# Side-chain substitutions in a nanobody designed against ribosomal protein uL29

The target was large ribosomal subunit protein uL29 from Candidatus Jorgensenbacteria.

Target sequence: MKKNEFKEFKSKPLAELERAIADLEEKGAVLKLDVASGKIKSLKELRAVRKSIAQINTLITQKSAIARQDK

Starting nanobody, numbered sequentially: QVQLQESGGGLVQAGGSLRLSCATSTHTFSSRSMAWFRQAPGKEREFVAVLFRTGGVTDYANSVKNRFTISRDNAKNTVYLQMNSLKPEDTAVYYCAAIRRGGYPYDVSGVDNWGQGTQVTVSS

Backbone model:
């Protein structure tokens, strides 16, 4: 995802990050159908979605680790 | 039973802004991806914008990217399309659409329910 978008995600609460993951997984499933039907443009977009999921999962891991240290 | 009611269309000069609203039932709003489509005279209905079902992800047609913004207000069960920097090419009937669960939102094949449409006319 773009640098400005990622900066906004860093500040989001954990629940919003999890909702974003759910939506990105749905978008990825839709794009996989495009790729399977031969729509080459959707492959680039699918790769971008997968990268965003990985980036947000990293944020979720970091936020969860911080929350545990406070207990 | 899904009911979609668009409003906010009208006549606007090029470069102007307009906000469309789509009132939905609570059930639809909490469980469905929502989209805007448009149909210009003599053309097929085309994708404009989608807000995926939990509201964390949006997507746009290239022709409206960076000018249009889709959003929702959960308290009002309303989806919005903010349209800025309008061009004569944006002239169309705009339709609110509820996307079938797991449905493809980028063309009409994934749409379960349509609103009646609201006319947007952009004059030069």

All structures and changes in binding described here were computed, not measured.

## Step 1. V57A and D59N

Compared with the template (the best design so far), V57A and D59N in the binder produced looser predicted binding. In CDR2, V57 had packed against target D23 and L24, while D59 formed a salt bridge with target K27. The variant could not be placed reliably, so lost bulk and lost charge remained equally possible causes.

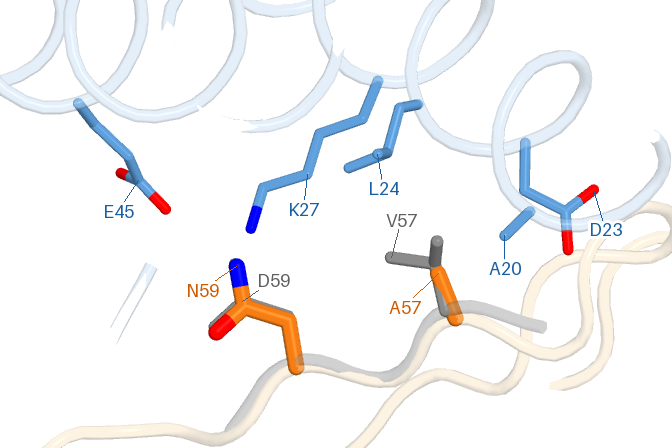
V57A and D59N overlaid on the earlier pose near target D23, L24 and K27, with old side chains gray, new ones orange and target residues blue. Here and below, any dashes link polar atoms that lie close in one sampled model; the text counts only contacts that most of the models share.

## Step 2. T54V

Weaker binding was computed for T54V. This CDR2 threonine had hydrogen-bonded to target D23 and the backbone of target R19. No dependable pose emerged, but valine, similar in shape and wholly nonpolar, may have suited these polar surroundings poorly.

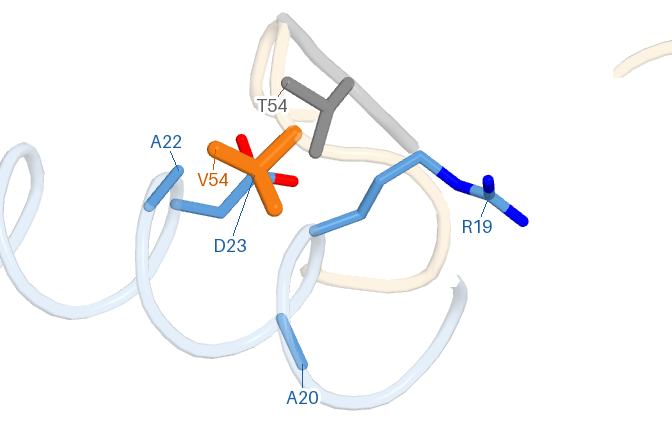
T54V overlaid on the earlier pose near target R19 and D23.

## Step 3. Y104S

The binder with Y104S was expected to bind less avidly than the template. In CDR3, Y104 had lain against target V30 and D34, hydrogen-bonding to the latter. The variant's position was uncertain, though the starting design may have depended on contacts that serine was too short to make.

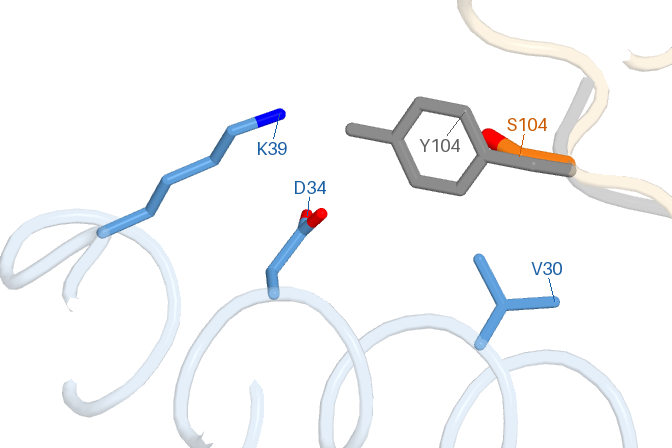
Y104S overlaid on the earlier pose near target V30 and D34.

## Step 4. S33I and Y104I

With S33I and Y104I, binding was predicted to be poorer. S33 in CDR1 had only grazed target E26, and isoleucine at 104 could not reproduce tyrosine's hydrogen bond to target D34. Both substitutions removed a hydroxyl near an acid, but the modelled complex was too uncertain to implicate either.

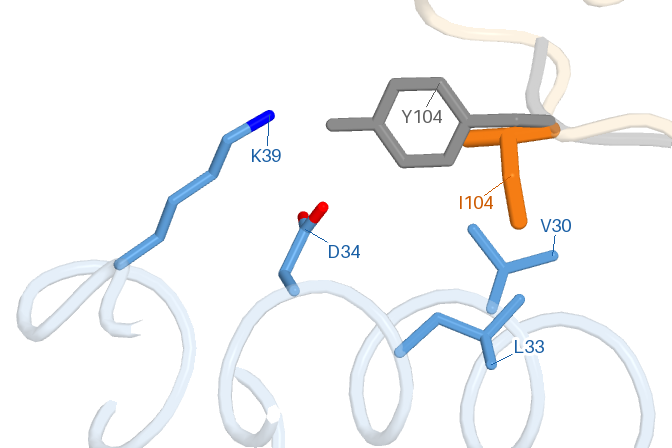
Y104I overlaid on the earlier pose near target V30 and D34.

## Step 5. F52N and G55R

The computed affinity of the F52N and G55R variant sank below the template's. In CDR2, F52 had covered target D23, E26 and K27, and the backbone of G55 had hydrogen-bonded to D23. No trustworthy pose was found. Losing the ring or crowding the loop could each have been responsible.

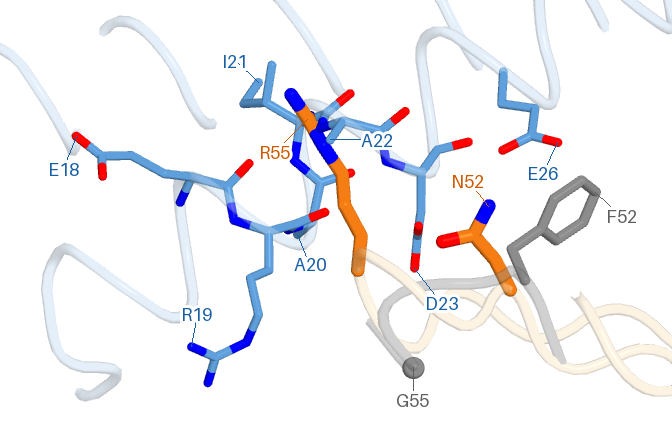
F52N and G55R overlaid on the earlier pose near target R19, D23 and E26.

## Step 6. G55R and Y106D

Introducing G55R and Y106D weakened predicted binding, again leaving no reliable pose. Y106 in CDR3 had rested on target V30, a poor partner for aspartate. Arginine might also have disturbed the backbone bond from 55 to target D23, although it was never tested alone.

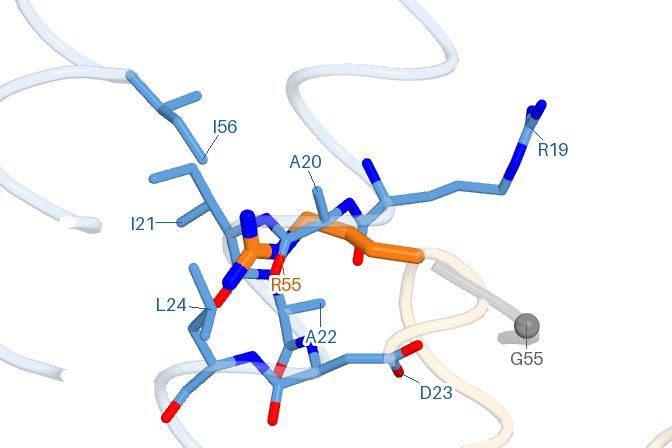
G55R overlaid on the earlier pose near target R19, A20 and D23.

## Step 7. F52W and G56S

Together, F52W and G56S in CDR2 produced far tighter predicted binding and gave the new template. The larger ring of W52 retained target D23, E26 and K27 and reached V30, which binder P105 ceased to contact. S56 kept the backbone hydrogen bond to D23 and added packing against target R19 and A20, while binder R53 gained its own backbone bond to D23. Fuller coverage of the helical surface probably helped, though the two contributions were not separated.

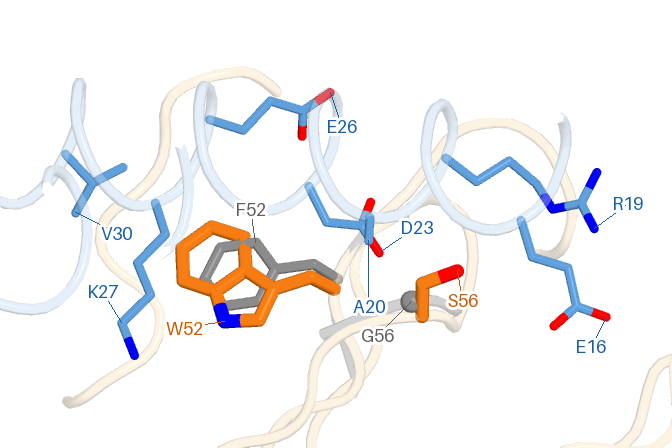
F52W and G56S with target R19, A20, D23, E26, K27 and V30.

## Step 8. V57L

Essentially unaltered binding was computed for V57L, and valine was retained. Leucine preserved the contacts with target D23 and L24 and reached K27, but binder W52 lost touch with target V30. Gain and loss may have cancelled.

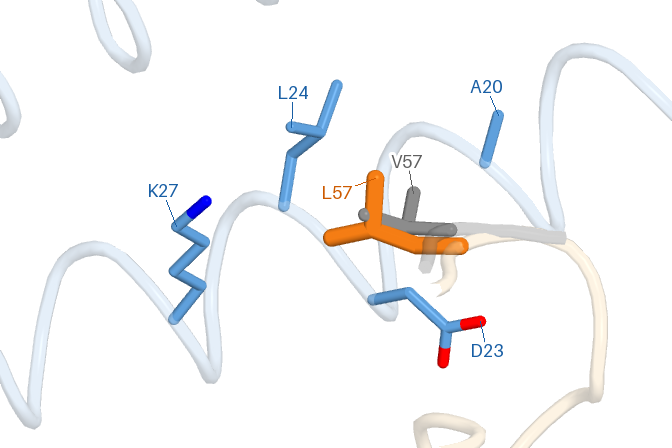
V57L with target D23, L24 and K27.

## Step 9. S33R and Y104F

The binder with S33R and Y104F was expected to bind less avidly than the template. R33 formed a salt bridge with target E26, which serine had only brushed. F104 still touched target D34 but lost the hydrogen bond to it and the packing on V30. The new ion pair apparently did not offset the costs of the combination.

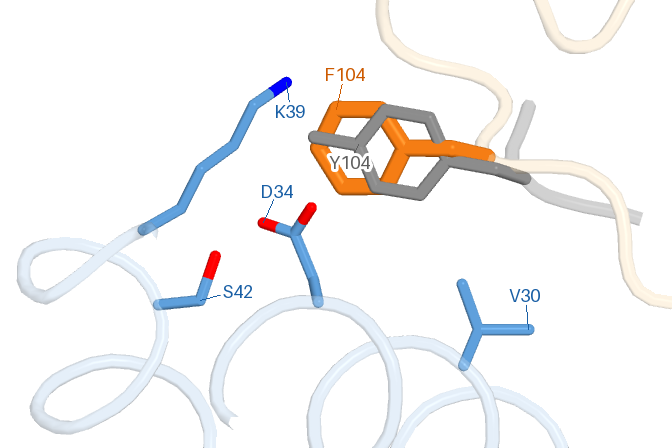
Y104F with target V30 and D34.

## Step 10. W52F and Y104S

With W52F and Y104S, predicted binding was much poorer. F52 fell short of target V30, S104 surrendered target D34 and scarcely met V30, and binder R53 lost its backbone bond to target D23. Binder P105 and Y106 settled onto V30 and binder S33 hydrogen-bonded to target E26, but these gains seemingly could not replace two large rings.

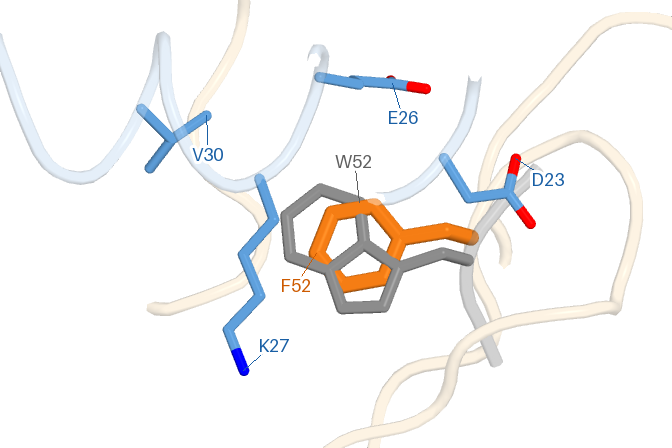
W52F with target D23, E26, K27 and V30.

## Step 11. T54Q

The T54Q variant's computed affinity stayed about level with the template's, and threonine remained. Glutamine kept the packing on target R19 and D23 and the backbone bond to D23, but lost threonine's other hydrogen bonds. Those bonds thus seemed dispensable here. Valine's earlier cost might have reflected its nonpolar character or a less tolerant template.

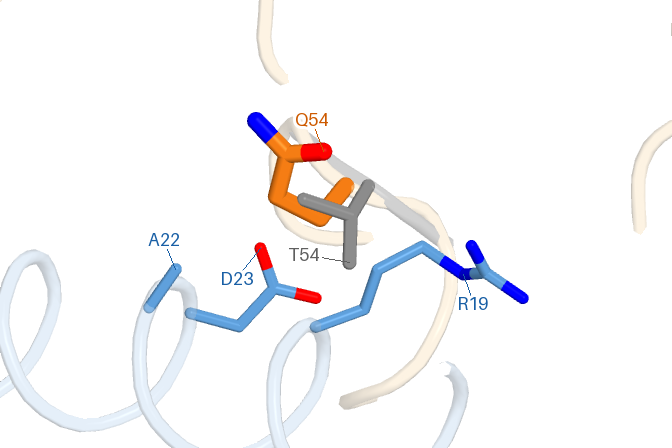
T54Q with target R19 and D23.

## Step 12. W52L and G103S

Introducing W52L and G103S greatly weakened predicted binding. W52 had spanned target D23, E26, K27 and V30, whereas G103 in CDR3 had only skimmed V30. No credible pose remained. Loss of the broad ring was a plausible cause, but replacing glycine could also have altered CDR3.

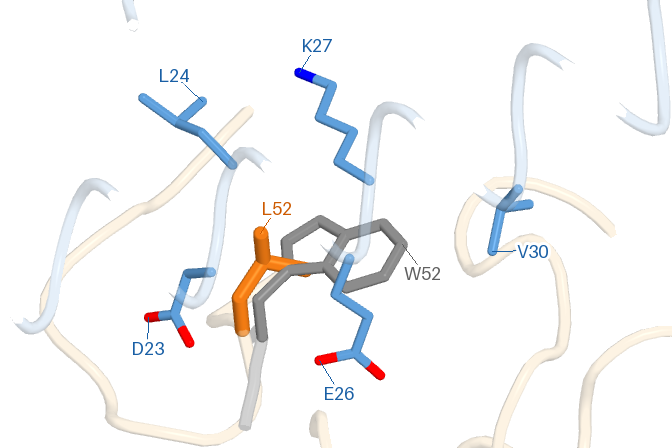
W52L with target D23, E26, K27 and V30.

## Step 13. V57I

V57I produced tighter predicted binding and was carried into the template. Isoleucine kept valine's backbone bond to target D23 and its packing on D23 and L24, and added target A20. Leucine, of equal size, had reached toward K27 instead, suggesting that the direction of the extra carbon mattered.

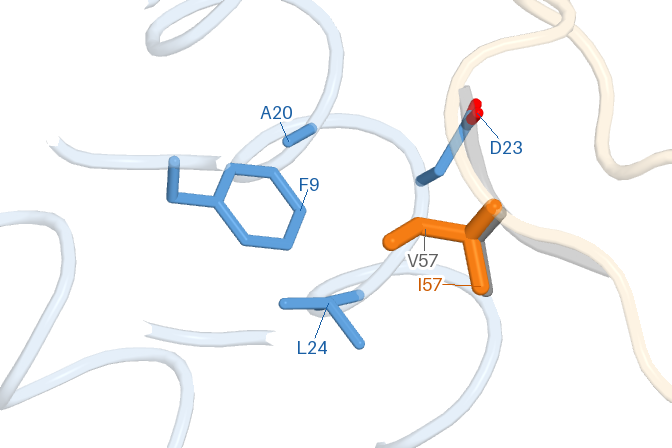
V57I with target A20, D23 and L24.

## Step 14. G103K and D107Y

Weaker binding was computed for G103K and D107Y in CDR3. Like glycine, K103 hardly touched target V30. Y107 made only glancing contact with target D34 and with K39, which aspartate had also grazed. These contacts explained little, though the pair made the loop more positive near a target lysine.

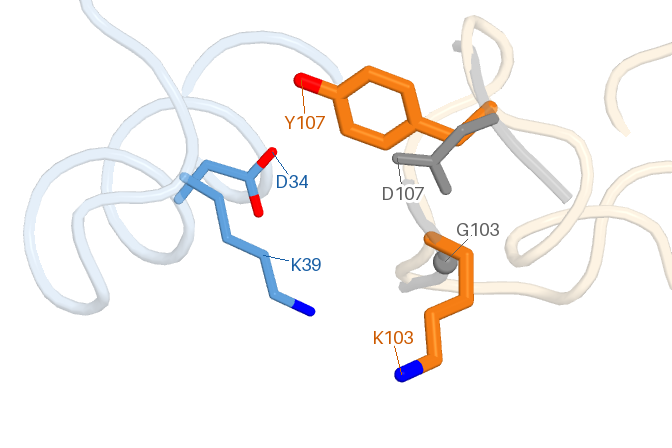
G103K and D107Y with target D34 and K39.

## Step 15. I57T and G103T

The binder with I57T and G103T was expected to bind far less avidly than the template. T57 held on to target D23 but lost A20 and L24, while T103 merely brushed target E26 and V30. Uncovering the nonpolar patch was a likely cost, although a contribution from 103 could not be excluded.

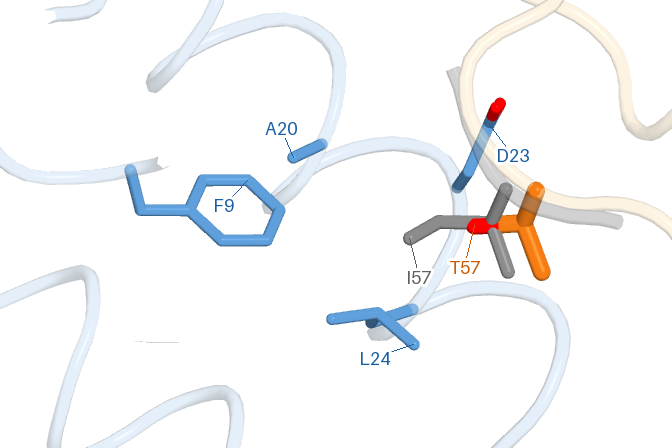
I57T with target A20, D23 and L24.

## Step 16. Y104S

With Y104S in this template, predicted binding was comparable, and the substitution was not kept. Y104 had still packed on target V30 and D34, but no longer hydrogen-bonded to D34. Serine only grazed V30, while binder R53 gained packing on target E26. Tyrosine apparently mattered less than in step 3, perhaps because CDR2 now carried more of the interface.

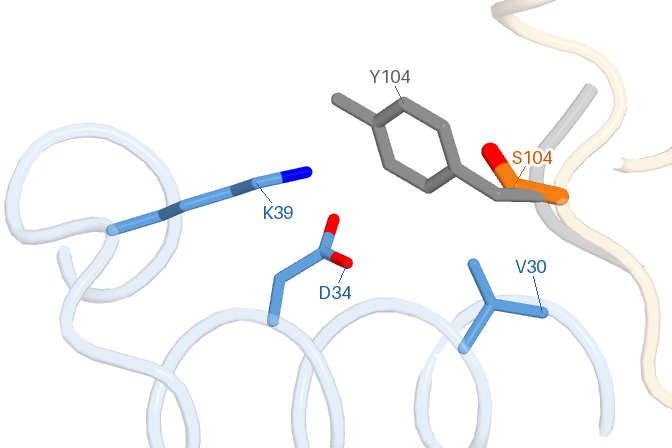
Y104S with target V30 and D34.

## Step 17. T28V and T54Q

The computed affinity of the T28V and T54Q variant stayed near the template's, and neither substitution was adopted. Position 28 in CDR1 had no lasting target contact with either side chain. Q54 again lost threonine's additional hydrogen bonds while keeping its packing on target R19 and D23 and its backbone bond to D23.

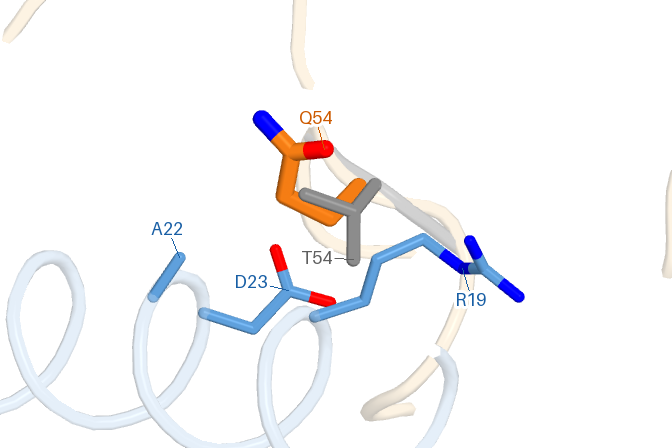
T54Q with target R19 and D23.

## Step 18. R32Y and Y104S

Introducing R32Y and Y104S improved predicted binding, and both entered the template. Neither arginine nor tyrosine at 32, in CDR1, touched the target consistently, and S104 again gave up the packing on target V30 and D34. Binder R53 gained packing on target E26, and R101 in CDR3 both packed against E26 and formed a salt bridge with it. Since Y104S alone had been neutral, R32Y appeared to make the difference, perhaps indirectly by repositioning CDR3.

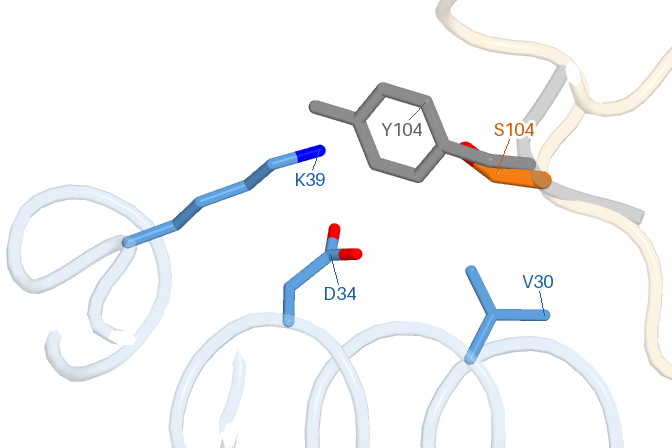
Y104S with target V30 and D34.

## What the target favored

The best design overall carried R32Y, F52W, G56S, V57I and Y104S. It had a confidently modelled interface and was predicted to bind far better than the starting nanobody.

Final sequence: QVQLQESGGGLVQAGGSLRLSCATSTHTFSSYSMAWFRQAPGKEREFVAVLWRTGSITDYANSVKNRFTISRDNAKNTVYLQMNSLKPEDTAVYYCAAIRRGGSPYDVSGVDNWGQGTQVTVSS

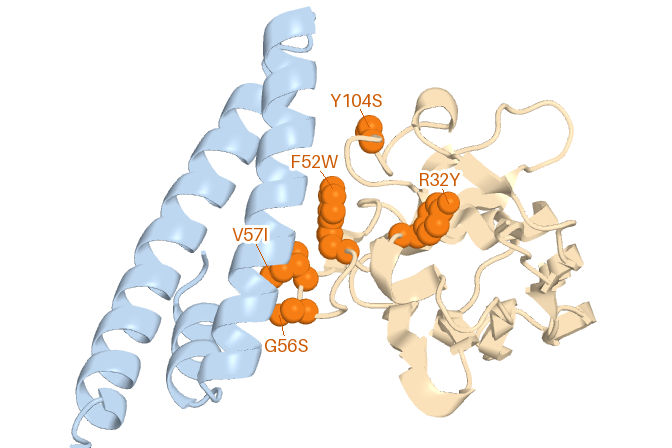
The final complex, with the target pale blue, the binder pale orange and side chains that differ from the start as orange spheres.

The predictions favored an interface centered on CDR2, with the backbone of binder residues 53 to 57 hydrogen-bonding to target D23. The preferred designs had a broad aromatic ring at 52 reaching target V30, serine at 56 against R19 and A20, and isoleucine at 57 over A20 and L24. Position 54 accepted polar threonine or glutamine. Around this core, binder R53 and R101 paired with target E26, D59 with K27, and D107 with K39. Tyrosine at 104 became dispensable, and serine there was favored together with tyrosine at 32.

The predictions disfavored valine at 54, and every variant that shrank residue 52 or 57, put arginine at 55, or replaced G103 or S33. Apart from T54V, these substitutions all came in pairs, so their individual costs remained uncertain.